# Substitutions in a minibinder against Capsicum SERK1

The target is somatic embryogenesis receptor kinase 1 (SERK1) from Capsicum, represented by a sequence that may cover only part of the protein. Its site combines an exposed strand edge, hydrophobic loop residues and several charged side chains.

Target sequence: MGLLLKSSELRDLGNTNISGSLRPELGELKNLQYLELYSNNIEGKIPKELGNVENLVSMDLYGNKFEGNIPKSFAKLKSLRFLRLNDNKLTGSIPRELTTLPNLKVLDVSHNDLCGTIPVDGPFESFPMEGVCCWIQVG

Starting 73-residue minibinder: MEKIKEILEKARKNGLRIVFDGEALRFLYYKEDGKWYVVLLKGKKLEILAVADTEEEAYKISDKAFEEEVRKI

This is the structural model for those sequences.
Amino acid sequence: MGLLLKSSELRDLGNTNISGSLRPELGELKNLQYLELYSNNIEGKIPKELGNVENLVSMDLYGNKFEGNIPKSFAKLKSLRFLRLNDNKLTGSIPRELTTLPNLKVLDVSHNDLCGTIPVDGPFESFPMEGVCCWIQVG
Amino acid sequence: MEKIKEILEKARKNGLRIVFDGEALRFLYYKEDGKWYVVLLKGKKLEILAVADTEEEAYKISDKAFEEEVRKI
């Protein structure tokens, strides 16, 4: 995945058989509003540097092989409306910092290996405060 | 709240898929007694959307309901 795109959108790349890993340099695409890489074979960790793409409205990374934690840096994405990370191999807990996202309308983190408590602040306020999948509750 | 906690535990891997439209709409499905229940949790109120015989059917019904709400956003 190179940094050759200069537009506000990385769309029409879903289900296009992309593989490899995302590079931290994606964080330099400051004009990017739509990142749609769903249903590919991308692996590795989601780069924390994507939290620097502050104009993001939609991040659709679902249906890949992403591992590791959901980056806490996503709390910087104040314009984010859609965060879809389902059907990956993500671990750890949902970062509590995501409760600060003022515009978030759609969250899908299903079908991962997440565990720990579900945040109960902000957009999560009306949810029960129970763990997602892990026997070990850090509290 | 005890019934909701039980359902969330059974739907652990597929239990956090949300649309925020005035209230939180959470879409999930779980297995109980050989059947798959497709559920919508509106805040703290539970609605059963369907009962399916297989996980695949439950997933498709749940996914369709979720995507219909996403399209309104």

In the starting complex, binder Leu16, Ile18 and Phe20 form backbone hydrogen bonds along the target segment from Lys105 to Ser110. The binder's second helix lies against target Arg84, Val106, Asp108 and His111. All structures and binding effects are computed, not measured, and may be mistaken. Each mutant is compared with its parent, the best design so far.

## 1. Leu8Arg

Leu8Arg is predicted to render the binder less potent than the parent. Leu8, in the binder's first helix, rests against target Pro128. Arginine instead forms a salt bridge with target Glu130, but the binder shifts, and its Lys13 and Asn14 lose their contacts around target His111 and Asp113. The new charge pair apparently does not repay that displacement, and Leu8 stays.

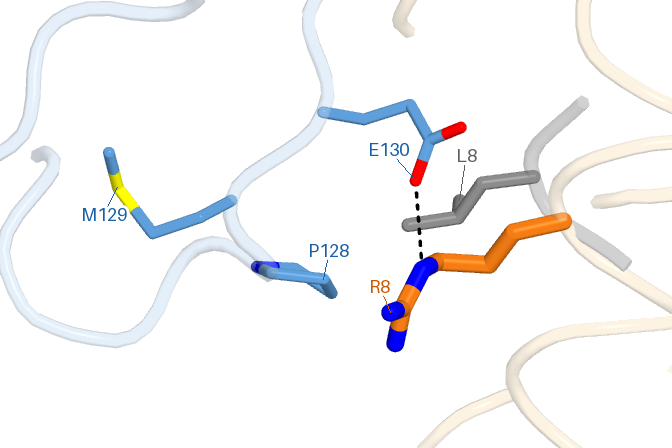
Leu8Arg, with the old side chain gray, the new one orange, and target Pro128, Met129 and Glu130 blue. Each close-up shows one of several predicted models, with close polar atoms joined by dashes; the text goes by what most predictions agree on, which may be fewer bonds.

## 2. Leu16Ile

Leu16Ile impairs predicted binding. In the parent, this binder loop residue contacts target Ile94 and Val109 while its backbone hydrogen-bonds to Val109 and Ser110. The mutant cannot be placed reliably on the target. Isoleucine is similarly hydrophobic, but it branches closer to the backbone and may fit this spot poorly. Leucine is retained.

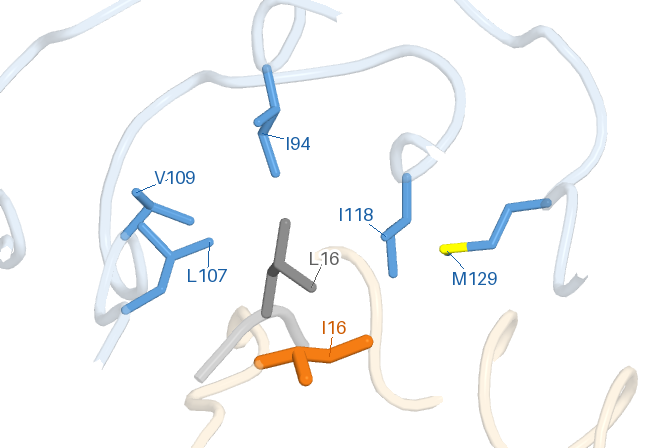
Leu16Ile beside target Ile94, Leu107, Val109, Ile118 and Met129.

## 3. Ala24Ile

Binding is modelled for Ala24Ile, which hurts it greatly. Ala24, on the binder's second strand, only grazes target Ser126 and Phe127, and the isoleucine mutant has no dependable bound arrangement. There may be too little room for a branched side chain, even next to an aromatic partner. The parent stands.

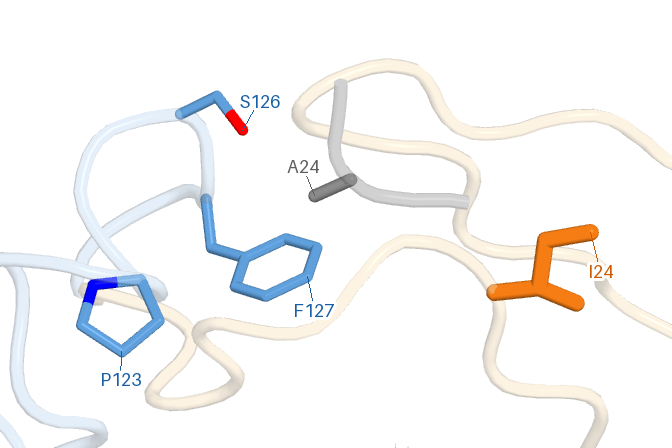
Ala24Ile laid onto the parent's pose, with target Pro123, Ser126 and Phe127.

## 4. Arg12Phe/Arg17Tyr/Glu67Gln

With Arg12Phe/Arg17Tyr/Glu67Gln applied, binding is expected to be sharply reduced. The substitutions remove two salt bridges, from binder Arg17 on the first strand to target Asp108, and from binder Glu67 on the second helix to target Arg84. Binder Arg12 has only marginal contact with target Cys133 and Cys134. No convincing complex emerges, and the mutant is dropped. Lost charge pairing is a plausible cause, although the three effects cannot be separated.

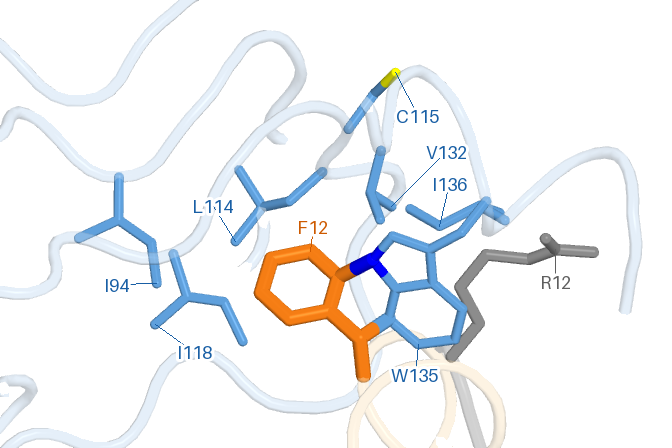
Arg12Phe with nearby target residues, including Ile94, Ile118, Val132 and Trp135.

## 5. Phe66Leu

Phe66Leu produces much looser predicted binding than the parent. From the binder's second helix, Phe66 lies across target Val106 and Asp108. With leucine, the binder's position becomes uncertain, suggesting that a smaller aliphatic group cannot replace the broad, flat ring. Phenylalanine is kept.

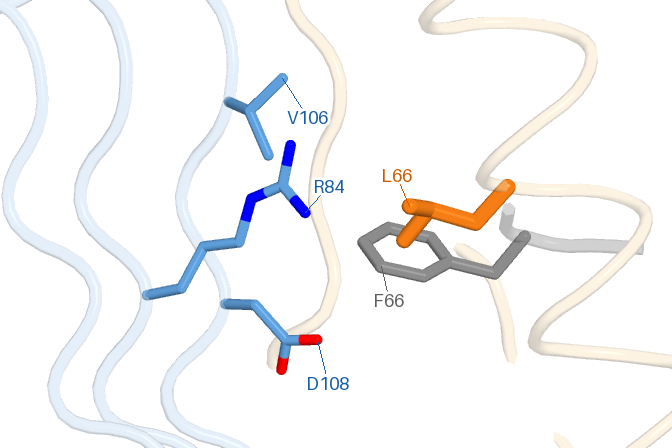
Phe66Leu opposite target Arg84, Val106 and Asp108.

## 6. Arg12Glu/Ile73Val

Arg12Glu/Ile73Val may, by prediction, render the binder less potent. Binder Glu12 contacts target Trp135. At the binder's C terminus, Val73 preserves isoleucine's contacts with target Phe82 and Lys105 and adds a backbone hydrogen bond to Arg81. Binder Arg17 also reaches target Ser110, while binder Asn14 leaves target His111. These mostly added contacts do not explain the decline, and neither substitution is kept.

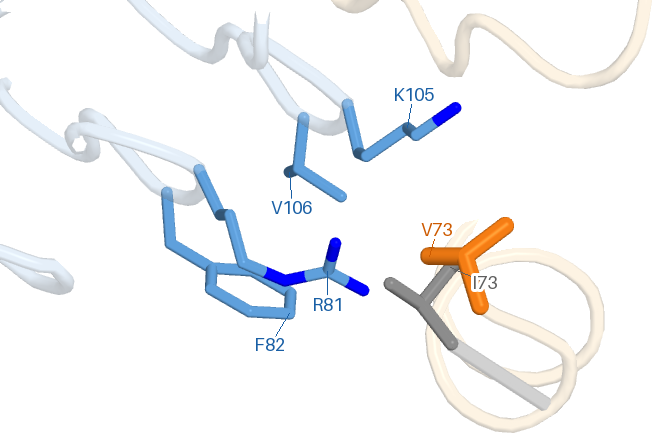
Ile73Val near target Arg81, Phe82, Lys105 and Val106.

## 7. Phe66Lys

Phe66Lys severely impairs modelled binding. Lysine could in principle pair with target Asp108, but it gives up the ring that covers both that residue and Val106, and no well-defined complex results. Together with Phe66Leu, this suggests that the position depends on aromatic shape or bulk. The parent is unchanged.

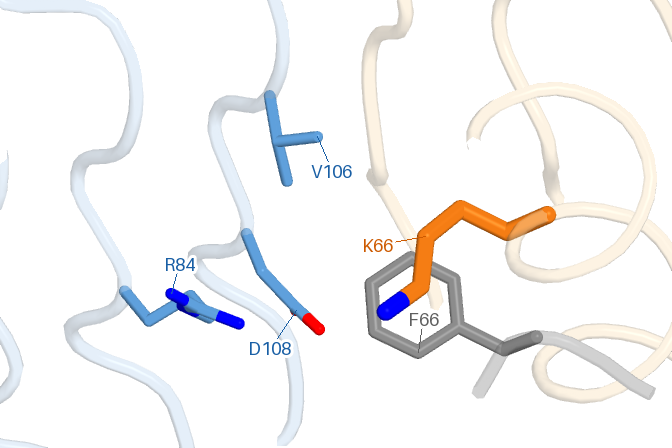
Phe66Lys opposite target Arg84, Val106 and Asp108.

## 8. Val19Ala

Binding is computed for Val19Ala, which weakens it substantially. Binder Val19 only brushes target Lys105 and Val106, yet alanine leaves the binding mode unresolved. Valine favors strand structure more than alanine does, so it may hold its neighbors Ile18 and Phe20 in position for backbone pairing with the target. Val19 stays.

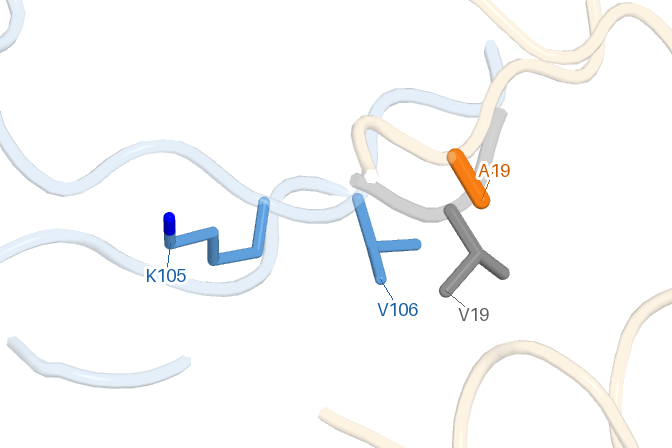
Val19Ala alongside target Lys105 and Val106.

## 9. Glu9Lys/Asn14Thr/Tyr59Arg

With Glu9Lys/Asn14Thr/Tyr59Arg applied, predicted binding is enhanced. On the binder's second helix, Arg59 retains tyrosine's contact with target His111 and adds a salt bridge to Asp87. In the first helix, Lys9 just reaches target Gly131, and Thr14 touches target His111 more lightly than asparagine does. Binder Leu16 gains contact with target Ser110, while binder Tyr29 loses its packing against His111. The salt bridge is an attractive explanation, but it is not tested alone. All three substitutions pass into the new parent.

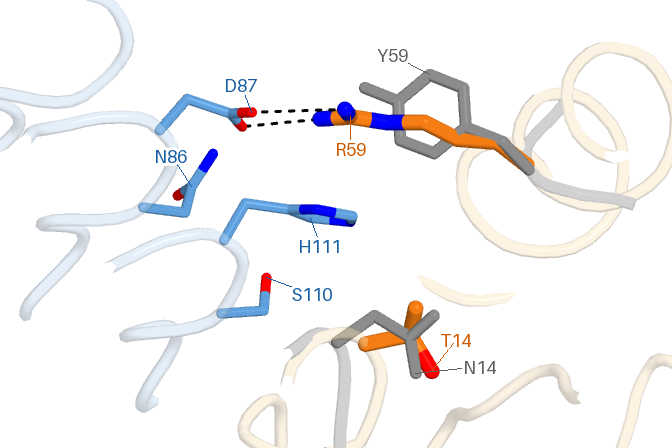
Tyr59Arg and Asn14Thr around target Asn86, Asp87, Ser110 and His111.

## 10. Lys13Glu/Leu16Phe/Gly43Glu

Lys13Glu/Leu16Phe/Gly43Glu produces looser computed binding than the parent. Charge reversal at binder position 13 removes a salt bridge to target Asp113 and a backbone hydrogen bond to His111. Binder Phe16 keeps its backbone bonds, but its side chain trades target Val109 and Ser110 for Phe127, which binder Ile18 no longer contacts. Binder Glu43, like glycine, merely skims target Ser126. Repulsion at position 13 or crowding at 16 could contribute, and the mutant is set aside.

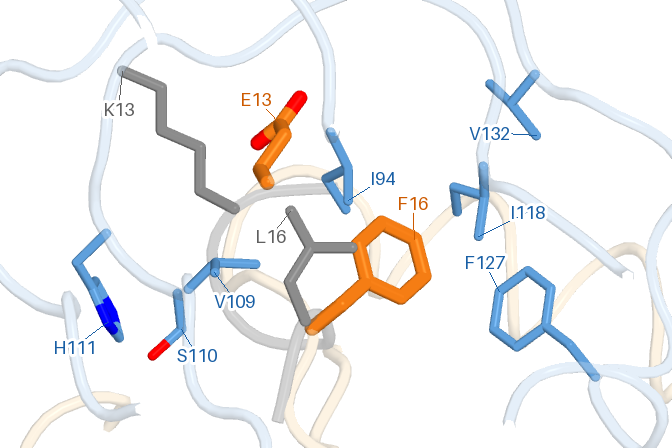
Leu16Phe and Lys13Glu with target residues including Val109, His111, Ile118 and Phe127.

## 11. Gly43Lys/Ser62Asp

Gly43Lys/Ser62Asp is predicted to render the binder more potent. Neither Lys43, in a binder loop, nor Asp62, in the second helix, contacts the target consistently. Elsewhere, binder Arg12 meets target Trp135, binder Leu8 leaves target Pro128, and binder Tyr29 loses its hydrogen bond to target His111. These changes offer no clear reason for the gain. Both substitutions are carried forward.

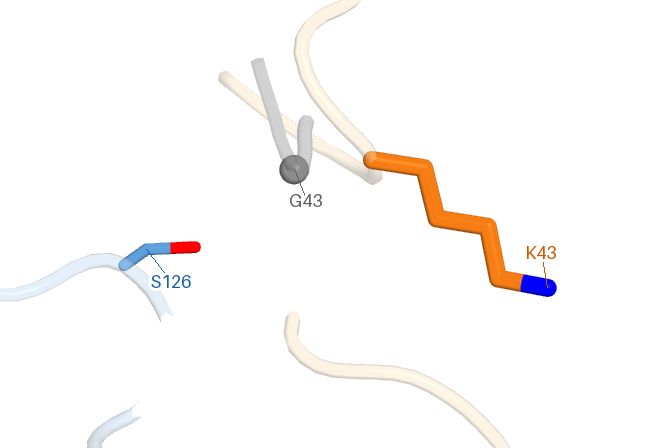
Gly43Lys with target Ser126.

## 12. Ile73Leu

Ile73Leu leaves predicted binding about where it is. The binder's terminal leucine still contacts target Lys105, but lacks isoleucine's contact with Phe82 and backbone hydrogen bond to Arg81. Binder Arg12 also parts from target Trp135. These peripheral interactions appear to contribute little, and the parent keeps Ile73.

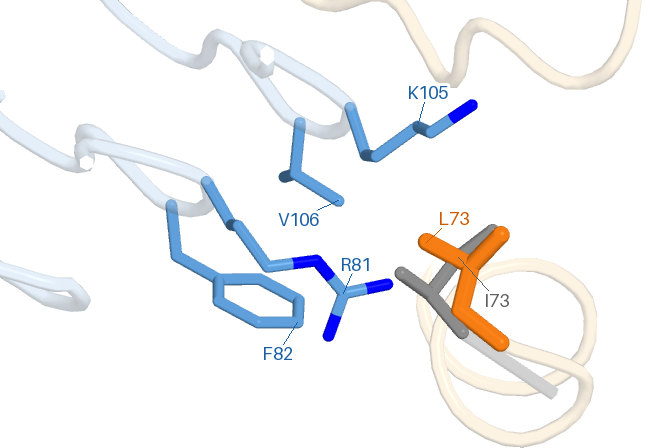
Ile73Leu near target Arg81, Phe82, Lys105 and Val106.

## 13. Asp21Asn

Binding is modelled for Asp21Asn, which helps it. This binder loop position follows the first strand and has no persistent target contact with either side chain. Binder Leu16 and Ala24 gain contacts with target Ile94 and Phe127, respectively, while binder Arg12 and Lys13 lose theirs with Trp135, His111 and Asp113. Removing the charge may indirectly let the binder settle against the hydrophobic surface. The mutant becomes the parent.

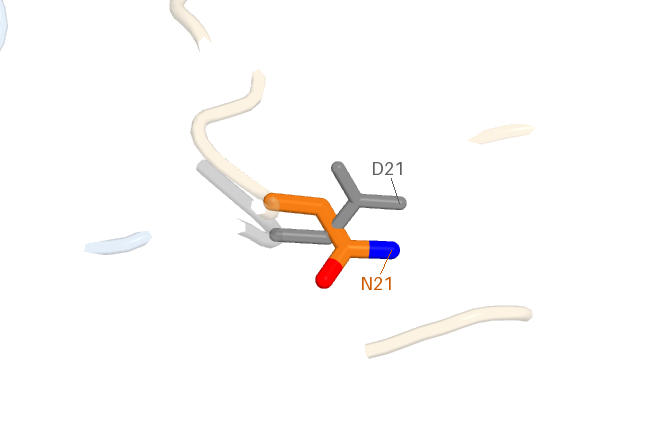
Asp21Asn, with no target residue close enough to be drawn.

## 14. Arg26Pro

With Arg26Pro applied, binding is expected to be greatly reduced. Proline, on the binder's second strand, still meets target Phe127. Binder Leu16 and Phe20 gain contacts, but binder Tyr29, Phe66 and Ile73 separate from target His111, Asp108 and Phe82, respectively. Proline lacks a backbone amide hydrogen and may distort the strand, although losing arginine could itself matter. Arg26 stays.

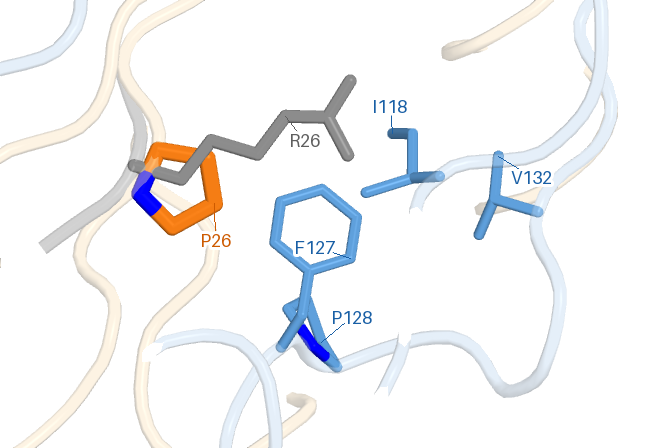
Arg26Pro with target Ile118, Phe127, Pro128 and Val132.

## 15. Leu25Lys/Lys31Glu/Arg59Tyr

Leu25Lys/Lys31Glu/Arg59Tyr produces far looser predicted binding than the parent. Binder Tyr59 remains against target His111 but loses arginine's hydrogen bond to it and the salt bridge to Asp87. On the binder's second strand, Lys25 gives up leucine's faint contact with target Phe127, and position 31 has no lasting target contact either way. Binder Lys13 regains its bonds to target His111 and Asp113. The result agrees with a role for Arg59, though the strand substitutions could also disturb the fold. None is retained.

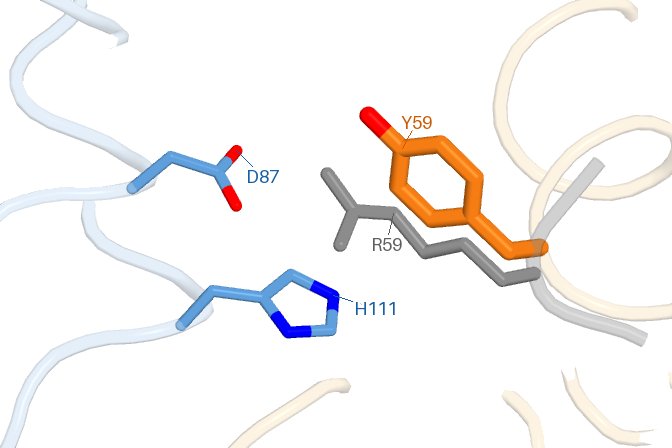
Arg59Tyr beside target Asp87 and His111.

## 16. Arg26Phe

Arg26Phe is computed to render the binder much less potent. The new ring maintains contact with target Phe127, and binder Leu8, Tyr29 and Lys44 gain interactions. However, binder Leu16, Ala24 and Phe66 disengage from target Ile94, Phe127 and Asp108, respectively. Because phenylalanine suits strands yet shares proline's outcome, arginine's charge or flexible reach may be what keeps the interface aligned. The parent is retained.

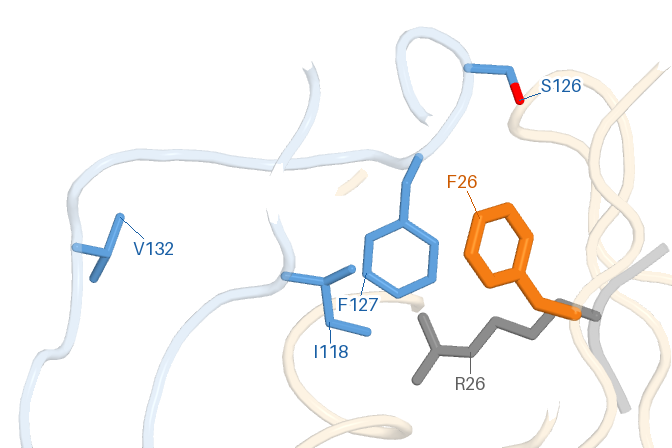
Arg26Phe with target Ile118, Ser126, Phe127 and Val132.

## Final design and target preferences

The best design is mutant 13, which carries Glu9Lys/Asn14Thr/Asp21Asn/Gly43Lys/Tyr59Arg/Ser62Asp. It is predicted to bind far better than the starting design, through a well-defined interface.

Final sequence: MEKIKEILKKARKTGLRIVFNGEALRFLYYKEDGKWYVVLLKKKKLEILAVADTEEEARKIDDKAFEEEVRKI

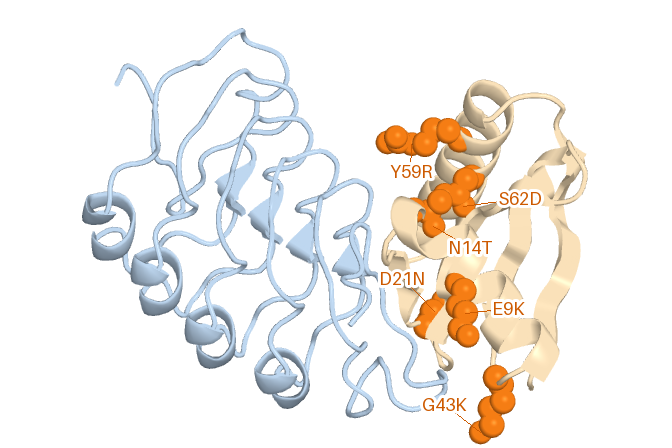
The final complex, with the target pale blue, the binder pale orange and the substituted side chains as orange spheres.

The predictions favor a binder that pairs its backbone with target Lys105, Leu107, Val109 and Ser110 through positions 16, 18 and 20. Leucine suits position 16, against target Ile94, Ile118 and Phe124, and strand-forming valine suits position 19. Around target Phe127 sit binder Ile18, Leu41, a small Ala24 and Arg26.

On the second helix, the predictions favor aromatic Phe66 over target Val106 and Asp108. Complementary charges also appear useful, with binder Arg17, Arg59 and Glu67 facing target Asp108, Asp87 and Arg84, although that evidence comes only from combined substitutions. Outside the direct contacts, neutral asparagine is preferred to aspartate at binder position 21, while at the interface's edge position 73 accepts isoleucine or leucine.

The binder substitutions to avoid, on these predictions, are arginine at 8, isoleucine at 16 or 24, alanine at 19, proline or phenylalanine at 26, and leucine or lysine at 66.